# Reading the Edge of UPF0738: Nanobody Swaps at a Mixed Surface

UPF0738 protein D3H55_23215, from Bacillaceae, poses a mixed chemical problem. The site studied here puts greasy side chains next to a crowd of acids, with exposed backbone between them. A binder has to cover the greasy part without burying a charge badly, and still offer the acids something they can use. The binder is a nanobody, and each mutant is built on the best design so far, called the reference.

Everything below, structures and outcomes alike, is computed; nothing has been measured at the bench.

Target sequence: MRKKIHLTKPDLLEEKLVLHSSDEVTESNLKPAGQVLVDSDNFSFVYFAESEEDYVLIHIQEECWEALKSAFEQKLPVFAGLGEIQFELEGLHHELEFLIENIEGNSNYGEEMVKKVEAVFLEKA

Starting nanobody: QVQLQESGGGLVQAGGSLRLSCAASGSVISKYFVTWYRQAPGKQREWVATMTPRGYTIYASSVEGRFTLSRDNAKNTVYLQMNSLKPEDTAVYYCNLGSLRDYYWGQGTQVTVSS

Residues are numbered sequentially along each chain as shown, not by an antibody scheme. On the target, L37, F48 and F98 supply much of the grease, A33 and G34 lie in or beside a loop, and E50, E53, D54, E90 and E95 supply negative charge. On the nanobody, F33 (CDR1), T52, R54, Y56 and I58 (CDR2), and L100 and Y103 (CDR3) face this surface, helped by framework residues such as Y37 and W105.

## S30G, Y56F and I58M

The first mutant combines a CDR1 swap, S30G, with two in CDR2, Y56F and I58M. It ranks far lower than the reference, which stays unchanged. In the reference, Y56 packs against the target's R2, D54 and Y55 and hydrogen-bonds to D54, while I58 rests on L37; S30 has no steady partner. The model finds no placement for the mutant that it trusts. Losing the Y56 hydroxyl may matter, but three swaps at once leave the cause open.

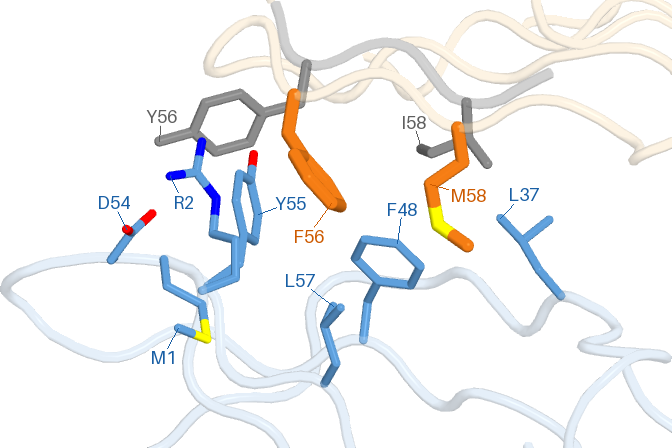
Y56F and I58M near target residues R2, L37, D54 and Y55, with old side chains gray, new ones orange and the target's blue. Each close-up shows one of several predicted models, with close polar atoms joined by dashes; the text counts only contacts that most of the models share.

## F33G, P53I and R54V

Here F33G in CDR1 joins P53I and R54V in CDR2. The calculation strongly disfavors the trio, so none is kept. F33 covers the target's A33, Q35 and F48. R54 packs on D54 and Y55, and hydrogen-bonds to the backbone of E53. P53 makes only slight contact with Y55. No reliable pose emerges for the mutant. Glycine has no side chain to cover F48, and valine has no charge to offer the acids; either loss could contribute.

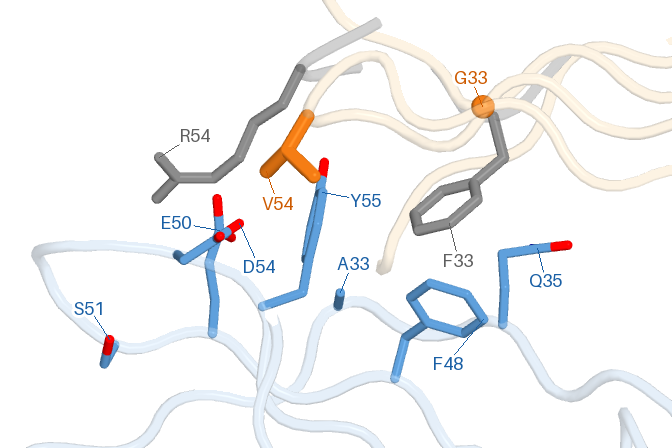
F33G and R54V, laid onto the earlier design's pose, near target residues A33, F48, D54 and Y55.

## F33L, T52D and L100K

This mutant carries one swap in each CDR: F33L, T52D and L100K. It falls far below the reference and is dropped. T52 packs on the target's F48 and Y55 and hydrogen-bonds to Y55, and L100 nestles against P32, G34 and E90. With the swaps in place, the modelled complex loses its definition. One plausible problem is that aspartate adds negative charge to an already acidic site, though the trial cannot separate the three.

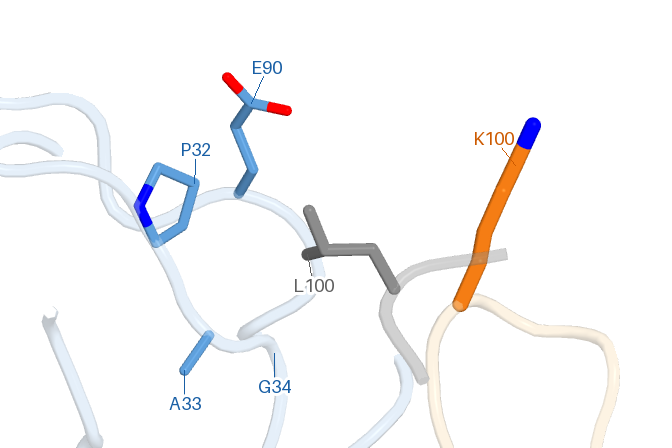
L100K, laid onto the earlier design's pose, near target residues P32, A33, G34 and E90.

## F33L, S99A and Y103S

F33L returns, now with two CDR3 swaps, S99A and Y103S. Again the ranking drops a long way, and the reference stands. S99 only grazes the target's G34 and Q35, but Y103 packs on E95 and hydrogen-bonds to it. The prediction no longer settles on an interface. Serine is much smaller than tyrosine, so lost coverage near E95 is a reasonable suspicion, as is the lost ring at 33.

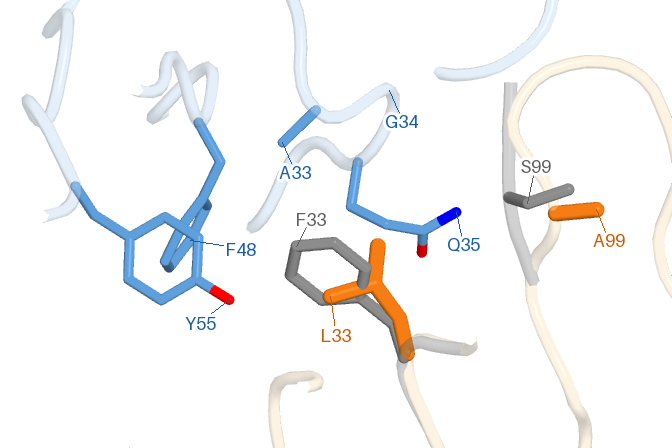
F33L and S99A, laid onto the earlier design's pose, near target residues A33, G34, Q35 and F48.

## F33W

A single CDR1 swap, F33W, trades one aromatic for a larger one. This mutant ranks higher than the reference and replaces it, so W33 is carried forward. W33 keeps the contacts with the target's A33, Q35 and F48 and adds Y55. Nearby, Q44 gains a hydrogen bond to the backbone of N106, and I58 now reaches F48. The larger aromatic surface probably helps to cover this greasy patch.

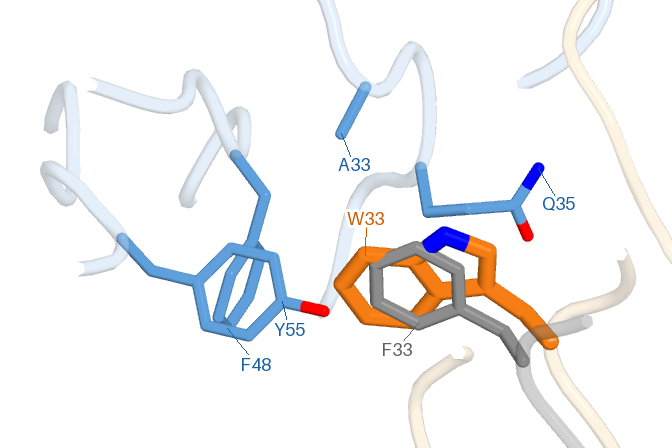
F33W near target residues A33, Q35, F48 and Y55.

## G98L

One swap in CDR3, G98L, puts a greasy side chain where there was none. With W33 in the reference, the mutant ranks far lower and is not kept. G98 merely brushes the target's Q35, so little contact was there to lose, yet the model has no confidence in where the mutant sits. The contacts do not explain so large a fall; added bulk in a tight spot is one possibility.

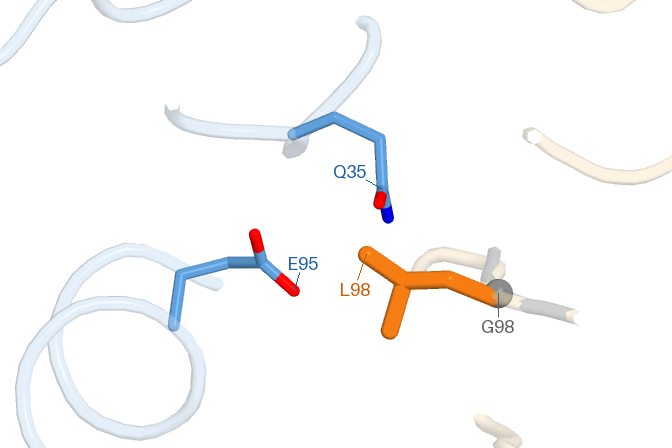
G98L, laid onto the earlier design's pose, near target residues Q35 and E95.

## Y56E

In CDR2, Y56E exchanges an aromatic for an acid. The mutant ranks lower, and Y56 stays. The pose survives: E56 forms a salt bridge with the target's R2 and still packs on Y55. But the hydrogen bond to D54 is gone, and E56 now sits close to that residue with the same negative charge. Repulsion there may outweigh what the salt bridge brings.

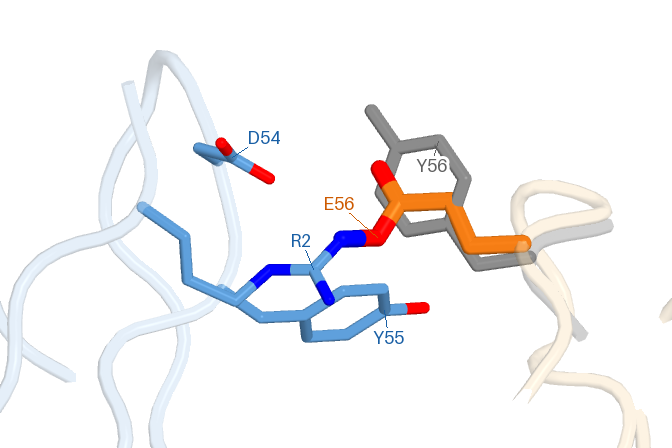
Y56E near target residues R2, D54 and Y55.

## S30G

S30G, seen earlier in a group, is now tested alone in CDR1. It is disfavored by the calculation, and S30 remains. Neither serine nor glycine has a steady target contact, so any effect must be indirect. W33 gains a hydrogen bond to the backbone of the target's A33 but gives up its packing on Y55, and L100 loses A33. Glycine's extra flexibility may unsettle the loop, though the contacts alone cannot show that.

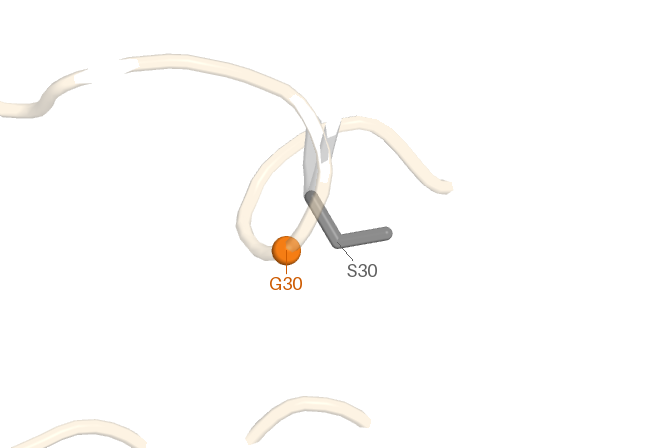
S30G in CDR1, where no target residue is close enough to be drawn.

## L100W

In CDR3, L100W replaces a mid-sized greasy residue with a large aromatic. The result is a far lower rank, and L100 is retained. On paper the new residue looks busy: W100 packs on the target's P32, G34, Y47, E90 and G91, and its backbone pairs with that of G34. Elsewhere, W33 lets go of Y55, and R54 loses a hydrogen bond to the backbone of S51. Tryptophan may simply be too big here, since more contacts at 100 do not bring a better prediction.

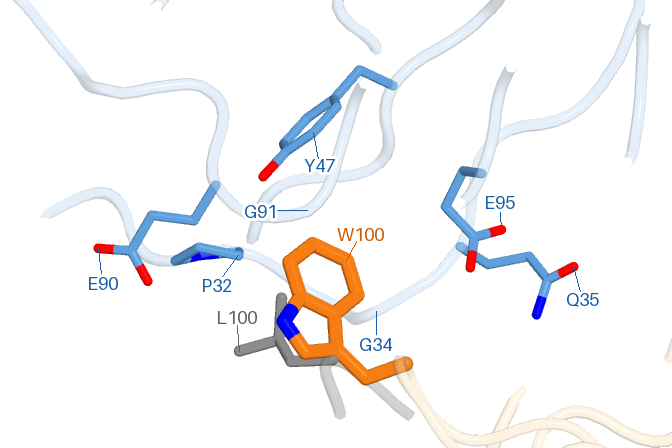
L100W near target residues P32, G34, Y47 and E90.

## I58K

The swap I58K places a charge in CDR2. It sends the mutant far down the ranking, and I58 stays in the reference. There, I58 packs on the target's L37 and F48, two greasy neighbors. Lysine leaves the model without a dependable pose. A likely reason is that a positive charge is poorly served against such an apolar surface.

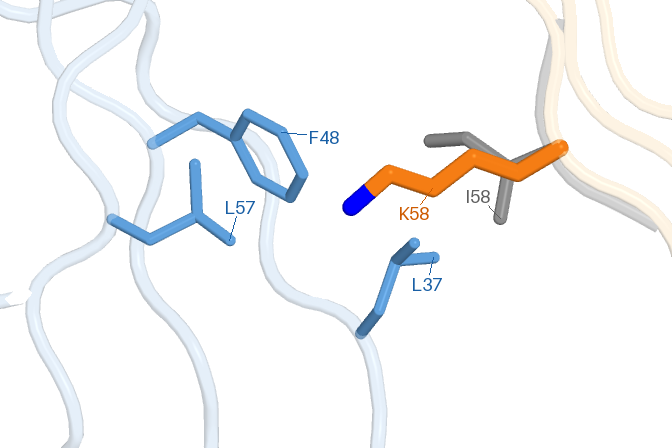
I58K, laid onto the earlier design's pose, near target residues L37 and F48.

## R54W, Y56L and Y103N

Two CDR2 swaps, R54W and Y56L, come with Y103N in CDR3. Together they rank far below the reference, and all three are discarded. In this reference R54 makes a salt bridge with the target's E50 and hydrogen-bonds to the backbone of S51 and E53, while Y103 hydrogen-bonds to H94 and E95. The mutant's predicted placement is not credible. Losing the positive charge at 54 is a plausible cost, but not an isolated one.

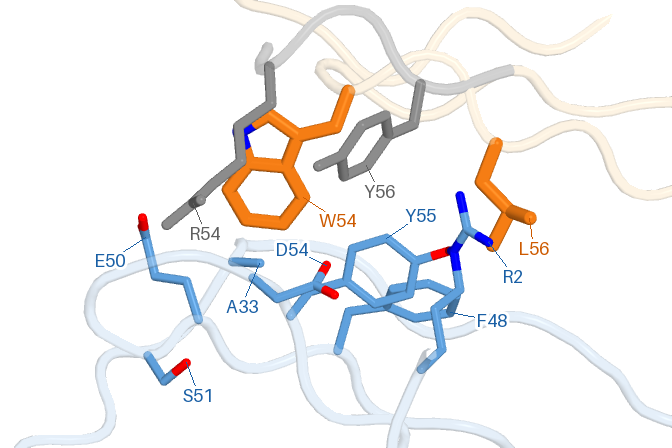
R54W and Y56L near target residues R2, E50, D54 and Y55.

## W33F, Y56F and G98L

This mutant takes CDR1 back to phenylalanine with W33F, and adds Y56F in CDR2 and G98L in CDR3. It ranks higher, so F33, F56 and L98 all enter the new reference. F33 keeps the target's A33, Q35 and F48 but not Y55. F56 gives up the hydrogen bond to D54 and only skims Y55. L98, by contrast, packs on Q35 and E95, and framework W47 now touches L37. G98L failed alone beside W33 and Y56, so its effect depends on context; perhaps the smaller F33 leaves it more room.

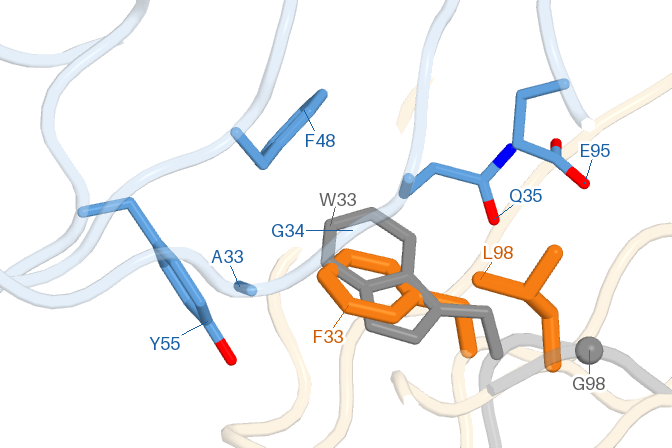
W33F and G98L near target residues A33, Q35, F48 and E95.

## L100H

L100H tests a polar ring in CDR3. The mutant is strongly disfavored, and L100 holds its place. Leucine packs on the target's P32, A33 and E90; with histidine, the model cannot commit to a pose. Histidine's polarity probably suits P32 and A33 less well than leucine's plain grease.

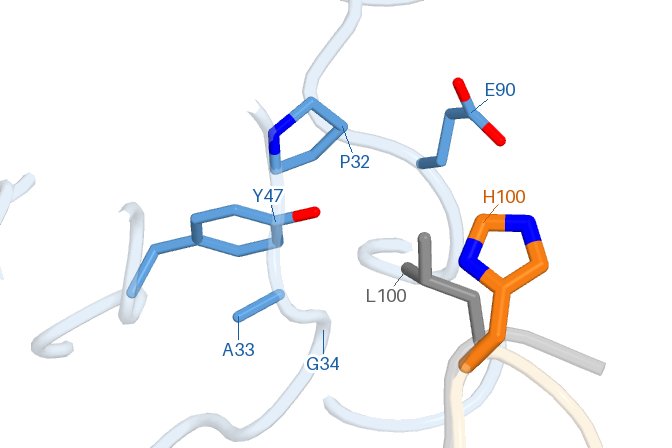
L100H, laid onto the earlier design's pose, near target residues P32, A33 and E90.

## F33M

With F33M, CDR1 keeps a greasy side chain but loses its ring. Far lower is where this mutant ranks, so F33 stays. Methionine is no less able to be apolar, yet the confident interface over the target's A33, Q35 and F48 disappears. As this swap stands alone, it suggests that the flat aromatic face itself matters.

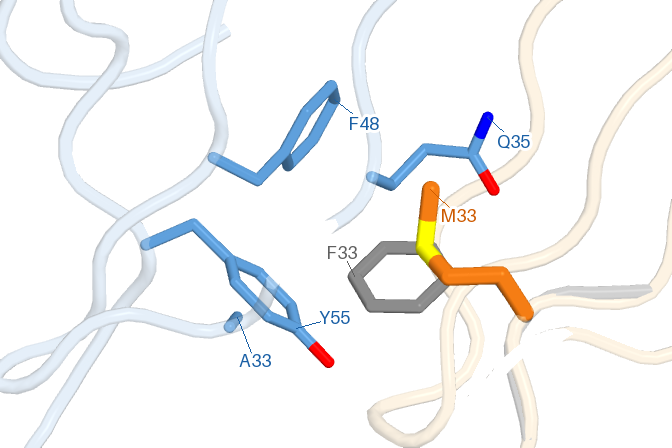
F33M, laid onto the earlier design's pose, near target residues A33, Q35 and F48.

## F33G, T50S and Y103F

F33G in CDR1, T50S in CDR2 and Y103F in CDR3 are made together. The mutant drops far below the reference, and nothing carries over. T50 lightly touches the target's Q35 and L37, and Y103 packs on H94. No trustworthy complex is predicted. Removing the whole ring at 33 is the most drastic change, and so the likeliest culprit, but the other two are not cleared.

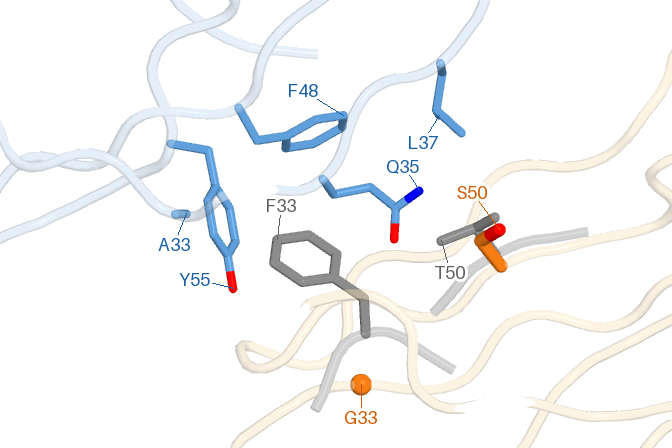
F33G and T50S, laid onto the earlier design's pose, near target residues A33, Q35, L37 and F48.

## T50S, T52W and Y103G

T50S appears again, beside T52W in CDR2 and Y103G in CDR3. The calculation puts this mutant far behind, and the reference is unchanged. T52 packs on the target's Y55 and hydrogen-bonds to it, a compact arrangement that tryptophan may be too bulky to preserve. Glycine also strips away the side chain that met H94. The model offers no firm pose, and the blame cannot be divided.

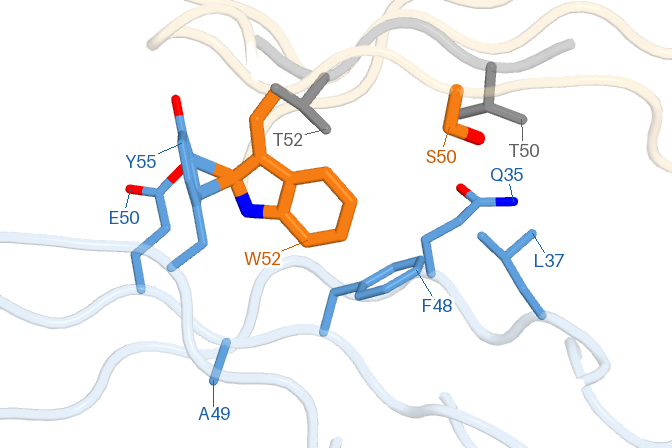
T50S and T52W near target residues Q35, L37, F48 and Y55.

## T52R, R54P and I58R

All three swaps fall in CDR2: T52R, R54P and I58R. The mutant ranks far lower and is set aside. R54 had bridged to the target's E50 and packed on D54 and Y55, and I58 had covered L37 and F48. The predicted interface dissolves. The swaps take a positive charge from beside the acids and put one against the grease, which probably suits neither, though their shares are unknown.

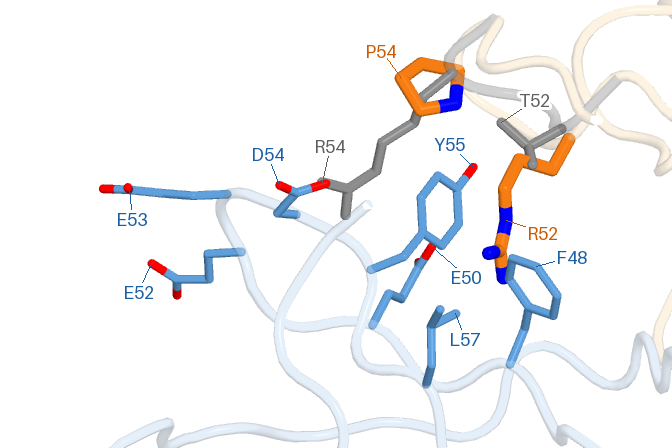
T52R and R54P, laid onto the earlier design's pose, near target residues E50, D54 and Y55.

## The best design

The best design is the W33F, Y56F and G98L mutant. Relative to the starting nanobody it differs only by Y56F and G98L, since position 33 has returned to phenylalanine. It ranks far higher than the start, with a confident predicted interface.

Final sequence: QVQLQESGGGLVQAGGSLRLSCAASGSVISKYFVTWYRQAPGKQREWVATMTPRGFTIYASSVEGRFTLSRDNAKNTVYLQMNSLKPEDTAVYYCNLLSLRDYYWGQGTQVTVSS

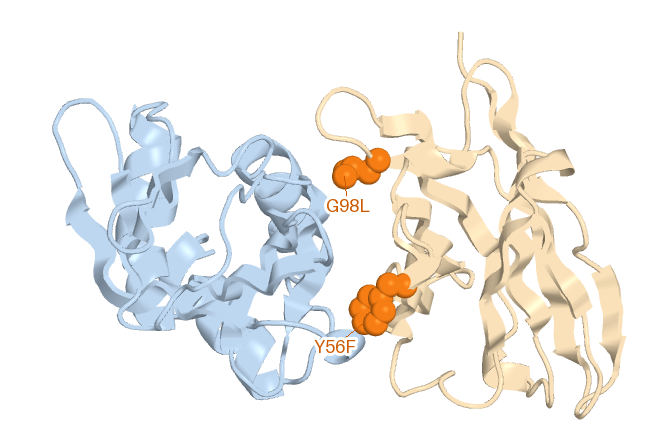
The whole final complex, with the target pale blue, the nanobody pale orange and the side chains that differ from the start shown as orange spheres.

## What this target wants from a binder

The predictions favor an aromatic at 33, over the target's A33, Q35 and F48. Phenylalanine and tryptophan both serve, depending on their neighbors; methionine fails alone, and leucine and glycine appear only in failing groups.

At 100, they favor a mid-sized greasy side chain against P32 and A33. Tryptophan and histidine each fail alone, and lysine fails in a group. At 58, isoleucine suits L37 and F48; lysine fails alone, while arginine and methionine fail only in company.

R54 is worth keeping for its salt bridge with E50, although every swap there came with others. The same caution covers T52 and Y103, which meet Y55 and H94. At 56, avoid adding an acid near D54; phenylalanine is tolerated in the best design, so the tyrosine's hydrogen bond is not essential. Leucine at 98 helps only in the right setting, so test it together with 33 and 56. Keep S30 too, even though it touches nothing.

In short, the predictions favor grease on grease, a positive charge by the acids, and a check of each swap in its context.